The target was ribosomal protein eL22-like, from jawed vertebrates: MAPKKDKKPKKSTWKFNLDLTHAVEDGIFDSGNFEQFLREKVKVNGKTGNLGNVVHIERFKNKIIVVSEKQFSKRYLKYLTKKYLKKNNLRDWLRVVASDKETYELRYFQISQDEDESESED

The starting binder was a nanobody (VHH): EVQLVESGGGLVQPGGSLRLSCAASGFRFRYSFMSWVRQAPGKGLEWIGRIDMFGKTDYNPSLQSLVTISRDNSKNTLYLQMNSLRAEDTATYYCARERYRTGEYDYWGQGTTVTVSS

Backbone model:
């Protein structure tokens, strides 16, 4: 008796994080405004503004957590984040960098300044 | 705790020059967007200009020829150089940290008073 053709459970959730900590603490980035932007712009079945119970977006301290019950790519989250940065005139100062498999973070562009530019490279 | 402390105000004669300072503490000054704003007696707030984290400035067009904003990140200090001062420049001058690149300010100094006596 072979198991049915279901080799393993279908992946049911996709979870990604955005770490906004430095930019929010520095007063540059409005995480609440960004959360609202994501709620309005994430497409479900080709439509924006239709998250329902399929995509869940939470803001916890200075992080955004996105959990989706349908396929949702990390690259799509990066795309939306870059779109927000452009809309809010932040692209000159901030970039979206992968910090691990599930997480992006906002980092400042490096500049030719003295000690401030060399402080935290991690 | 975020603190902004202006200094350098005082009495100056018309045609004179003055440099105001704003000492910042309690936050990472080098990543801040900082502005100078003034309020003449009995008047509303008037935006003077802004400086971003790279040192790029943007000024109120009506004041552009009279003022220069600079910053020294090693001293956590914002500066306002004012030249060719006139009686109409009499005001309390505030430094402020811009929140979210929106033109809103989340922290203000107490202000320093400049009096231009004709």
């Amino acid at each position: 008796m072979a198991p049915k053709k279901d080799k393993k459970p279908k992946k049911s959730t996709w979870k990604f994080n955005l770490d906004l900590t430095h930019a929010v603490e520095d007063g540059i980035f409005d995480s609440g405004n960004f959360e609202q932007f994501l709620r309005e712009k994430v497409k479900v079945n080709g439509k924006t503004g239709n998250l329902g119970n399929v995509v869940h977006i939470e803001r916890f301290k200075n992080k955004i957590i996105v959990v989706s019950e349908k396929q949702f790519s990390k690259r799509y989250l990066k795309y939306l984040t870059k779109k927000y940065l452009k809309k809010n005139n932040l692209r000159d100062w901030l970039r979206v960098v992968a910090s691990d498999k599930e997480t992006y973070e906002l980092r400042y562009f490096q500049i030719s300044q003295d000690e401030d530019e060399s402080e935290s490279e991690d | 705790e975020v603190q902004l402390v202006e200094s350098g105000g005082g009495l100056v004669q018309p045609g004179g020059s003055l440099r105001l300072s704003c000492a910042a503490s309690g936050f990472r000054f080098r990543y801040s967007f900082m502005s100078w704003v003034r309020q003449a007696p009995g008047k509303g707030l008037e935006w003077i200009g802004r400086i971003d984290m790279f040192g790029k400035t943007d000024y109120n067009p009506s004041l552009q020829s009279l003022v220069t904003i600079s910053r020294d990140n090693s001293k956590n200090t914002l500066y306002l150089q004012m030249n060719s001062l006139r009686a109409e420049d009499t005001a309390t001058y505030y430094c402020a940290r811009e929140r979210y690149r929106t033109g809103e300010y989340d922290y203000w100094g107490q202000g320093t008073t400049v009096t231009v006596s004709s």

The site combined an acidic helix-and-loop stretch of the target, including E25, D26, G27, I28 and D30, with a second stretch running from N88 through L90 and D92 to W93. Target Y108 and I111 extended its nonpolar surface. Residues are numbered sequentially along each chain, not by an antibody scheme. All structures and outcomes here were computed: each verdict came from a predicted interface's score, with no assay behind it.

## Variant 1: E98->P and Y100->R

Both mutations fell in the binder's CDR3, whose contacts were unknown because the starting design had no reliable pose. The variant was inferior by the score. It could not be placed reliably either, so no contact explained the loss.

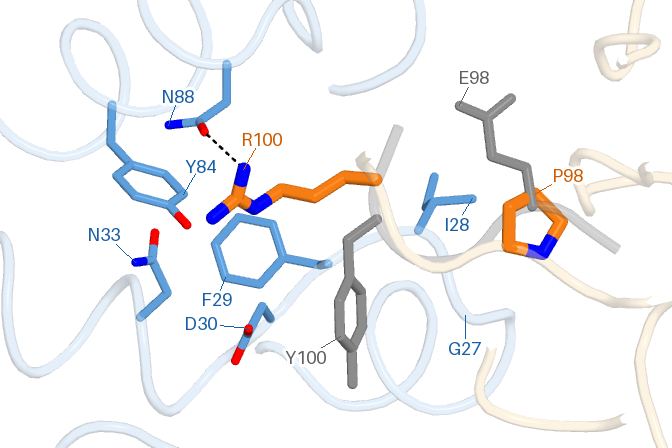
E98->P and Y100->R near target G27, I28 and D30, with old side chains in gray, new ones in orange and target residues in blue. Dashes in these pictures mark polar contacts in a single prediction; the discussion ignores those that don't recur across predictions.

## Variant 2: F33->N

In CDR1 of the starting design, an aromatic ring with no known partners became a small polar amide. The predicted effect was negative. The binding mode remained unresolved, leaving the cause open.

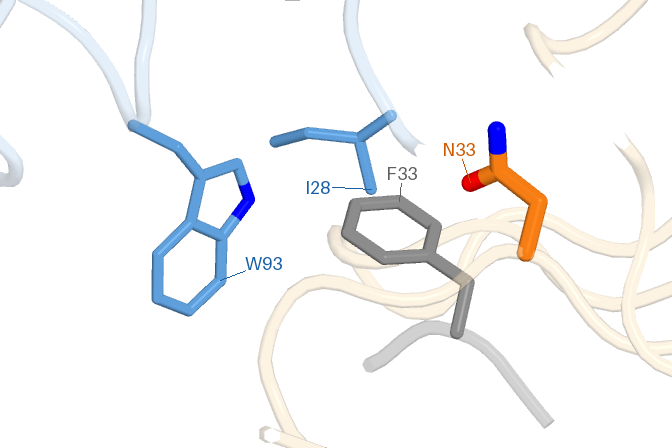
F33->N beside target I28 and W93.

## Variant 3: Y31->L and R97->N

This pair removed a ring from CDR1 and a positive charge from CDR3, again with no contacts to go on. The calculation disfavored it. No dependable pose showed why, and the starting design was kept.

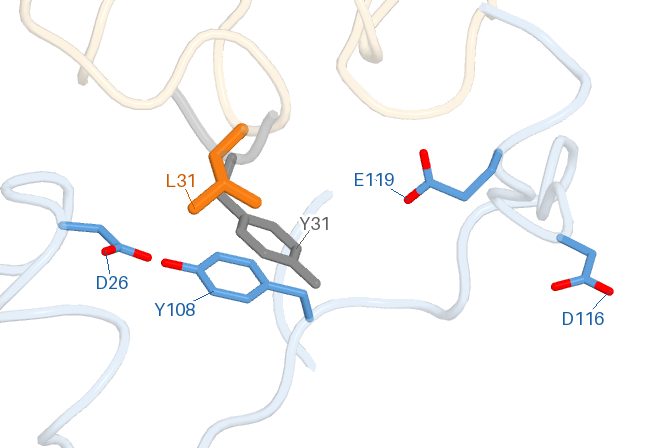
Y31->L near target D26 and Y108.

## Variant 4: R101->I

A charged CDR3 residue, its partners also undefined, gave way to a branched hydrocarbon. This variant was a better predicted binder and became the best design so far. The complex now had a credible pose, with binder I101 against target D30 and N88. A compact nonpolar group probably fitted between them more readily than a long, charged one.

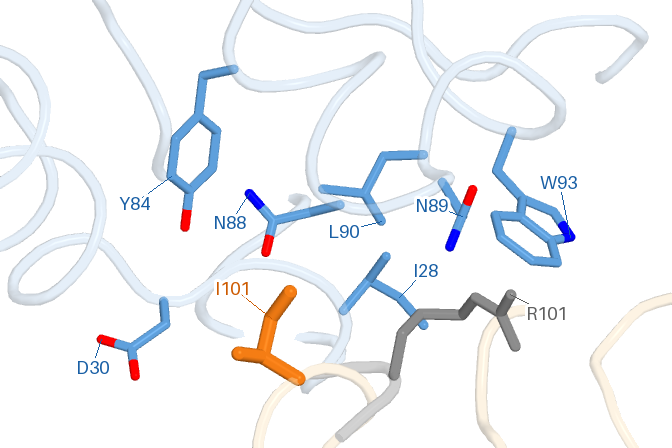
R101->I among target D30, Y84, N88 and L90.

## Variant 5: R97->S

Binder R97, shortened here to serine, had hydrogen-bonded to the backbone of target E25 and D26. The variant was predicted to bind more weakly. Serine made no lasting contact, presumably for lack of reach. The interface shifted as well, gaining hydrogen bonds to target H22 and W93 but losing some packing against D26, I28 and N88.

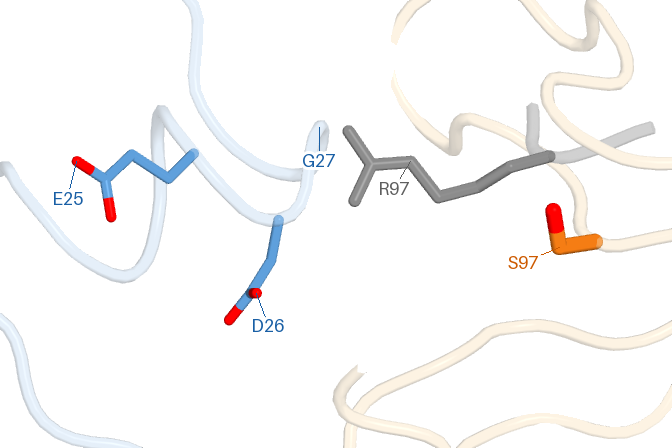
R97->S beside target E25, D26 and G27.

## Variant 6: Y100->E

Binder Y100 had rested against target I28, L90 and W93 and hydrogen-bonded to the backbone of N88 and N89, while its own backbone paired with target G27. Glutamate was far inferior by the score. The pose became uncertain, perhaps because a negative charge was poorly suited to a nonpolar patch bordered by acidic residues.

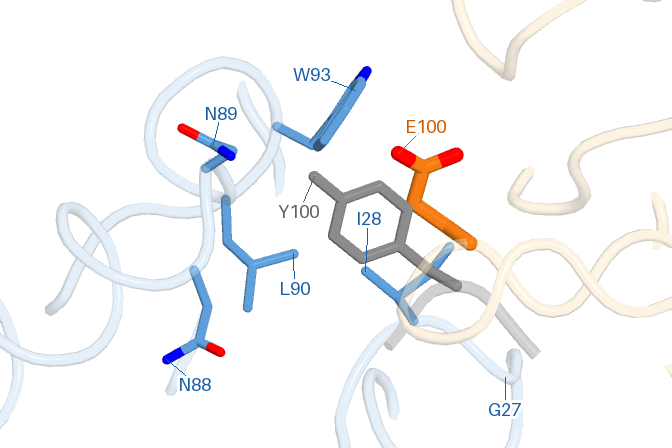
Y100->E among target G27, I28, L90 and W93.

## Variant 7: R28->Y and R97->N

Two binder arginines were replaced. R28 in CDR1 had touched target H22 and formed a salt bridge with D26, while R97 had bonded to the neighboring target backbone. The predicted effect was strongly negative. No reliable pose remained. Removing two positive charges from beside an acidic patch was a plausible cause, though their shares could not be separated.

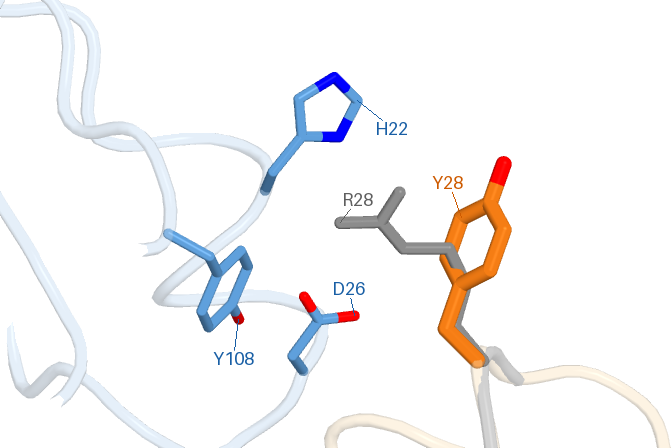
R28->Y, overlaid on the earlier design's pose, near target H22, D26 and Y108.

## Variant 8: Y100->T

Threonine replaced the CDR3 tyrosine that had spanned target I28, L90 and W93. The score was essentially unchanged, and tyrosine was retained. Binder T100 preserved the backbone bond to target G27 and both touched and hydrogen-bonded to I28, while binder I101 gained target F29 and L90. These contacts may have compensated for the missing ring.

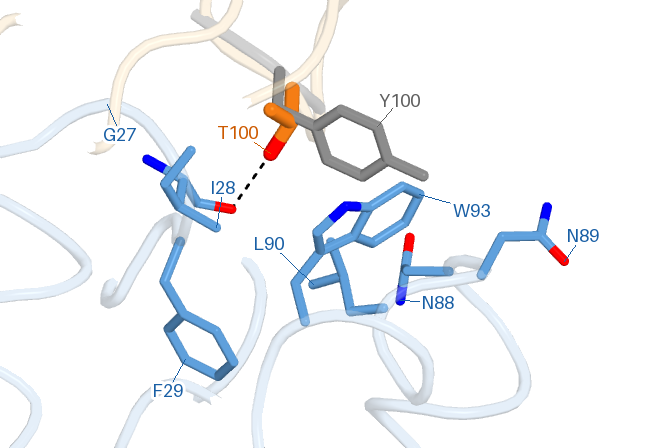
Y100->T near target G27, I28, F29 and L90.

## Variant 9: R97->S and I101->L

In CDR3, serine replaced the arginine bonded to target E25 and D26, and leucine replaced the isoleucine lying against D30 and N88. The result was a much poorer predicted binder, with no trustworthy pose. R97->S alone had cost less, suggesting that leucine's different branching added to the damage, at least in this combination.

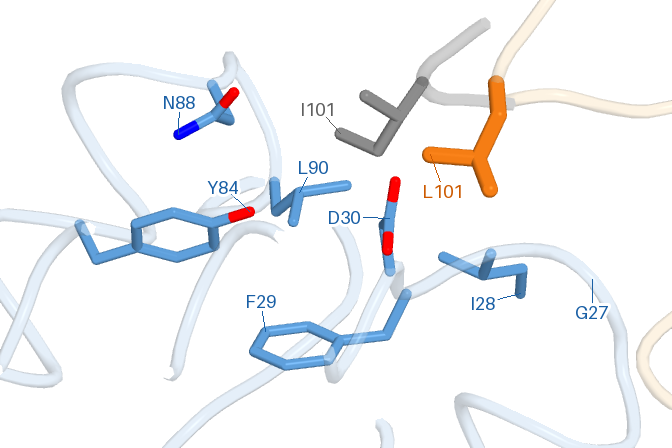
I101->L among target F29, D30, N88 and L90.

## Variant 10: F54->R

Binder F54, in CDR2, had leaned on target W93. Arginine was favored by the calculation and joined I101 in the best design so far. It kept the W93 contact and added a hydrogen bond to the backbone of target D92. The gain probably reflected arginine's dual character: a long stem that packs and a tip that donates hydrogen bonds.

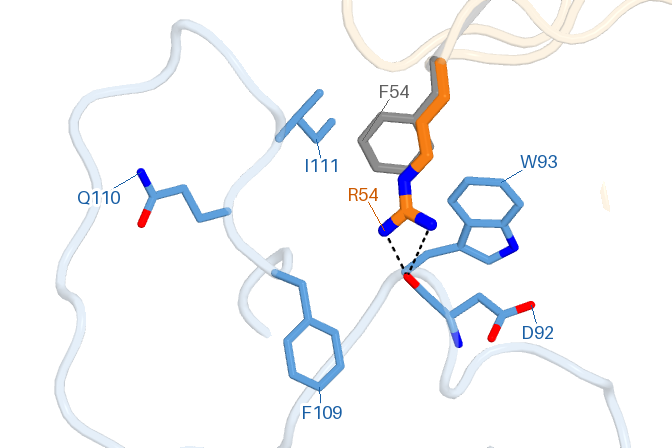
F54->R beside target D92, W93 and I111.

## Variant 11: Y31->W and R97->E

Binder Y31, which had touched target D26 and Y108, was enlarged, and the charge of binder R97, facing target E25 and D26, was reversed. The calculation strongly disfavored the pair. Tryptophan kept only Y108, and glutamate merely grazed D26. Glutamate cannot replace arginine as a hydrogen-bond donor and was probably repelled by the acidic patch, though tryptophan may also have contributed.

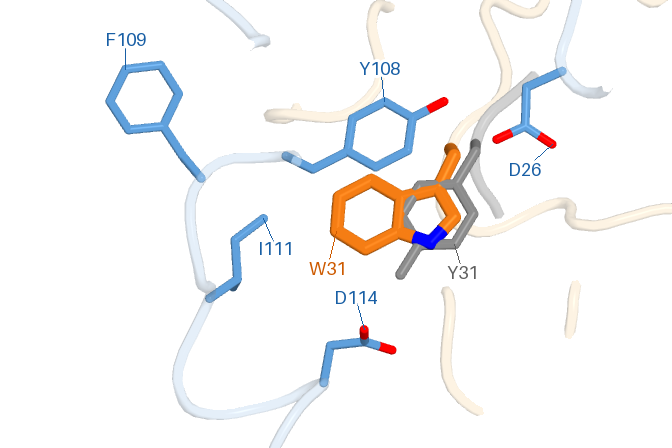
Y31->W near target D26, Y108 and I111.

## Variant 12: M53->F and I101->A

Binder M53 in CDR2 had nestled among target I28, W93, Y108 and I111, while binder I101 had met D30, N88 and L90. With the first enlarged and the second trimmed, the variant was predicted to bind much more weakly. It lacked a settled pose, so contacts could not show which mutation was responsible.

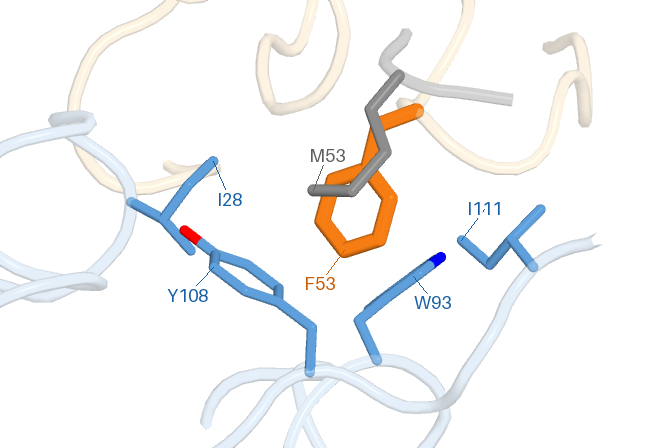
M53->F among target I28, W93, Y108 and I111.

## Variant 13: M53->F

The same methionine, in its nonpolar cluster, now became phenylalanine with no other change. The predicted effect was neutral, and methionine stayed. The ring reached target I28, W93 and Y108, though not I111. This tolerance pointed to I101->A, alone or in combination, as the source of the previous loss, probably because alanine left too little packing surface.

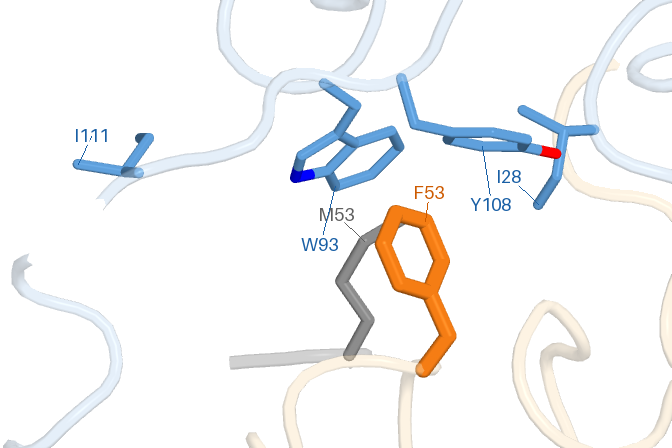
M53->F beside target I28, W93, Y108 and I111.

## Variant 14: Y31->F and F33->L

In the binder's CDR1, Y31 had contacted target D26 and Y108, and F33 had contacted target I28 and W93. The double mutant was superior by the score, and both changes were carried forward. Binder F31 kept the same partners, L33 had no consistent ones, and I101 newly reached target N33. The smaller leucine may have let the loops settle differently, but the contacts gave no clear explanation.

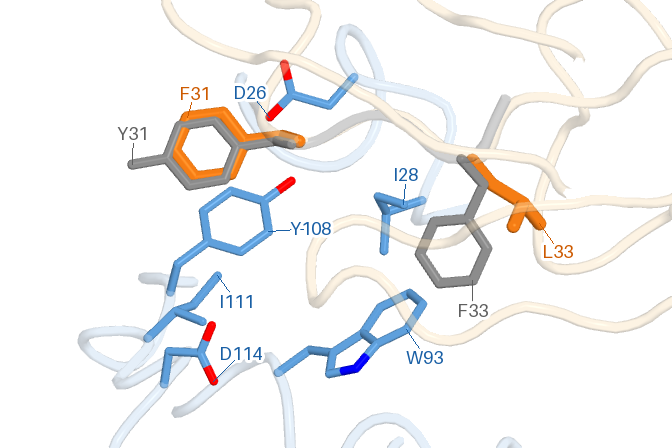
Y31->F and F33->L near target D26, I28, W93 and Y108.

## Variant 15: M53->V and G55->Y

Within CDR2, M53 had lain against target I28, W93 and Y108, whereas G55 had no regular partner. This variant was a far poorer predicted binder. Valine reached only W93, and tyrosine found no stable contact. Lost packing was a likely cause, although replacing a flexible glycine could also have strained the loop.

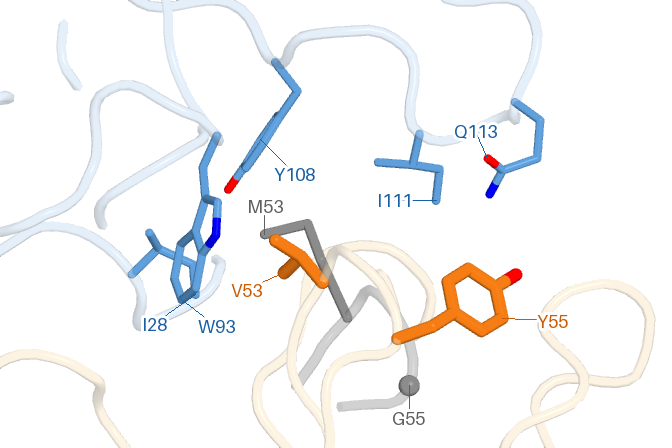
M53->V and G55->Y near target I28, W93 and Y108.

## Variant 16: M53->R and R54->T

A charged side chain replaced binder M53 in the nonpolar cluster. Threonine replaced binder R54, which had bonded to target D92 and touched W93 and I111. The predicted effect was sharply negative, and the binder could no longer be placed with confidence. Burying a charge, losing the hydrogen bond, or both could have accounted for it.

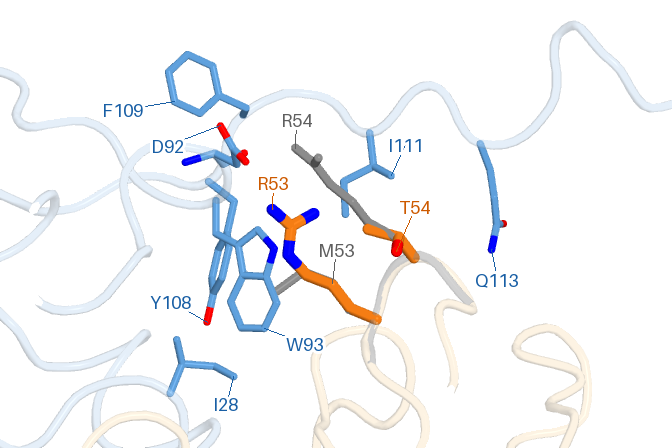
M53->R and R54->T, overlaid on the earlier design's pose, near target D92, W93, Y108 and I111.

## Variant 17: F31->Y and R99->L

Binder F31, against target D26 and Y108, regained its hydroxyl. In CDR3, leucine replaced R99, which had formed a salt bridge with target D30. The variant was predicted to bind more tightly, and both mutations were kept. Binder Y31 held the same partners, L99 lay against target G27, and I101 gained target F29. Better CDR3 packing may have outweighed the salt bridge, though neither mutation was tested alone.

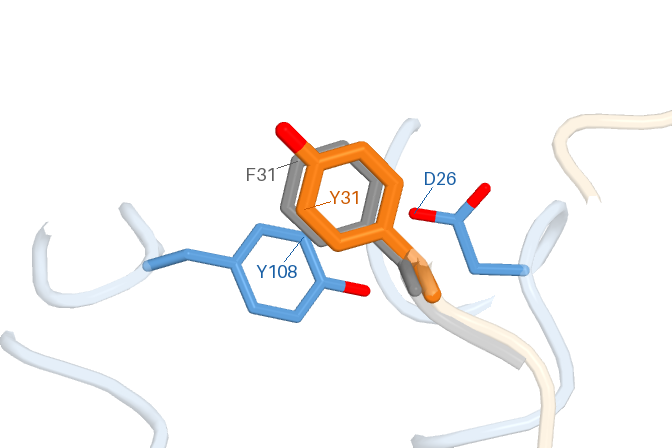
F31->Y beside target D26 and Y108.

## The final design and the target's preferences

Variant 17 was the best overall and far superior to the start by the score. It carried F33->L, F54->R, R99->L and R101->I, and its interface was predicted with confidence.

Its sequence was: EVQLVESGGGLVQPGGSLRLSCAASGFRFRYSLMSWVRQAPGKGLEWIGRIDMRGKTDYNPSLQSLVTISRDNSKNTLYLQMNSLRAEDTATYYCARELYITGEYDYWGQGTTVTVSS

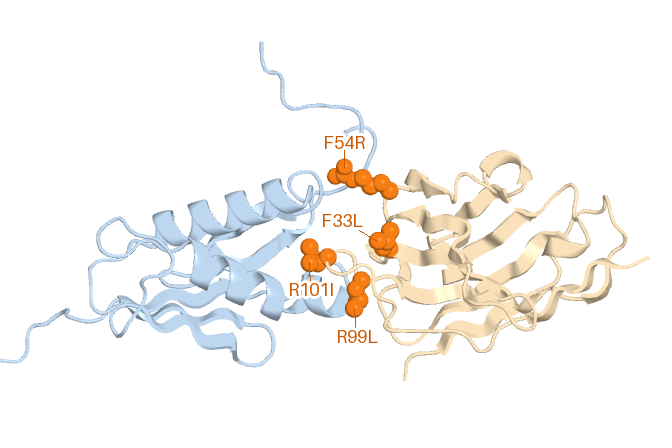
The final complex, with the target in pale blue, the binder in pale orange and side chains that differ from the start as orange spheres.

The predictions favored a nonpolar center flanked by arginines. In the binder's CDR3, that meant isoleucine at 101 and an uncharged residue at 100, either tyrosine or threonine, whose backbone paired with target G27. Binder position 53 suited a sizable hydrophobe, methionine or phenylalanine, against target W93 and Y108. Tyrosine or phenylalanine served at binder position 31, and leucines at 33 and 99 were each favored as part of a pair.

Around that center, the calculation preferred binder R97 and R54, which hydrogen-bonded to the target backbone at acidic residues, while binder R28 supplied a salt bridge to target D26. It disfavored shortening R97 and placing glutamate at binder position 100. On the less direct evidence of paired mutations, other binder changes to avoid were an acid at 97, a short or charged residue at 53, and alanine or leucine at 101.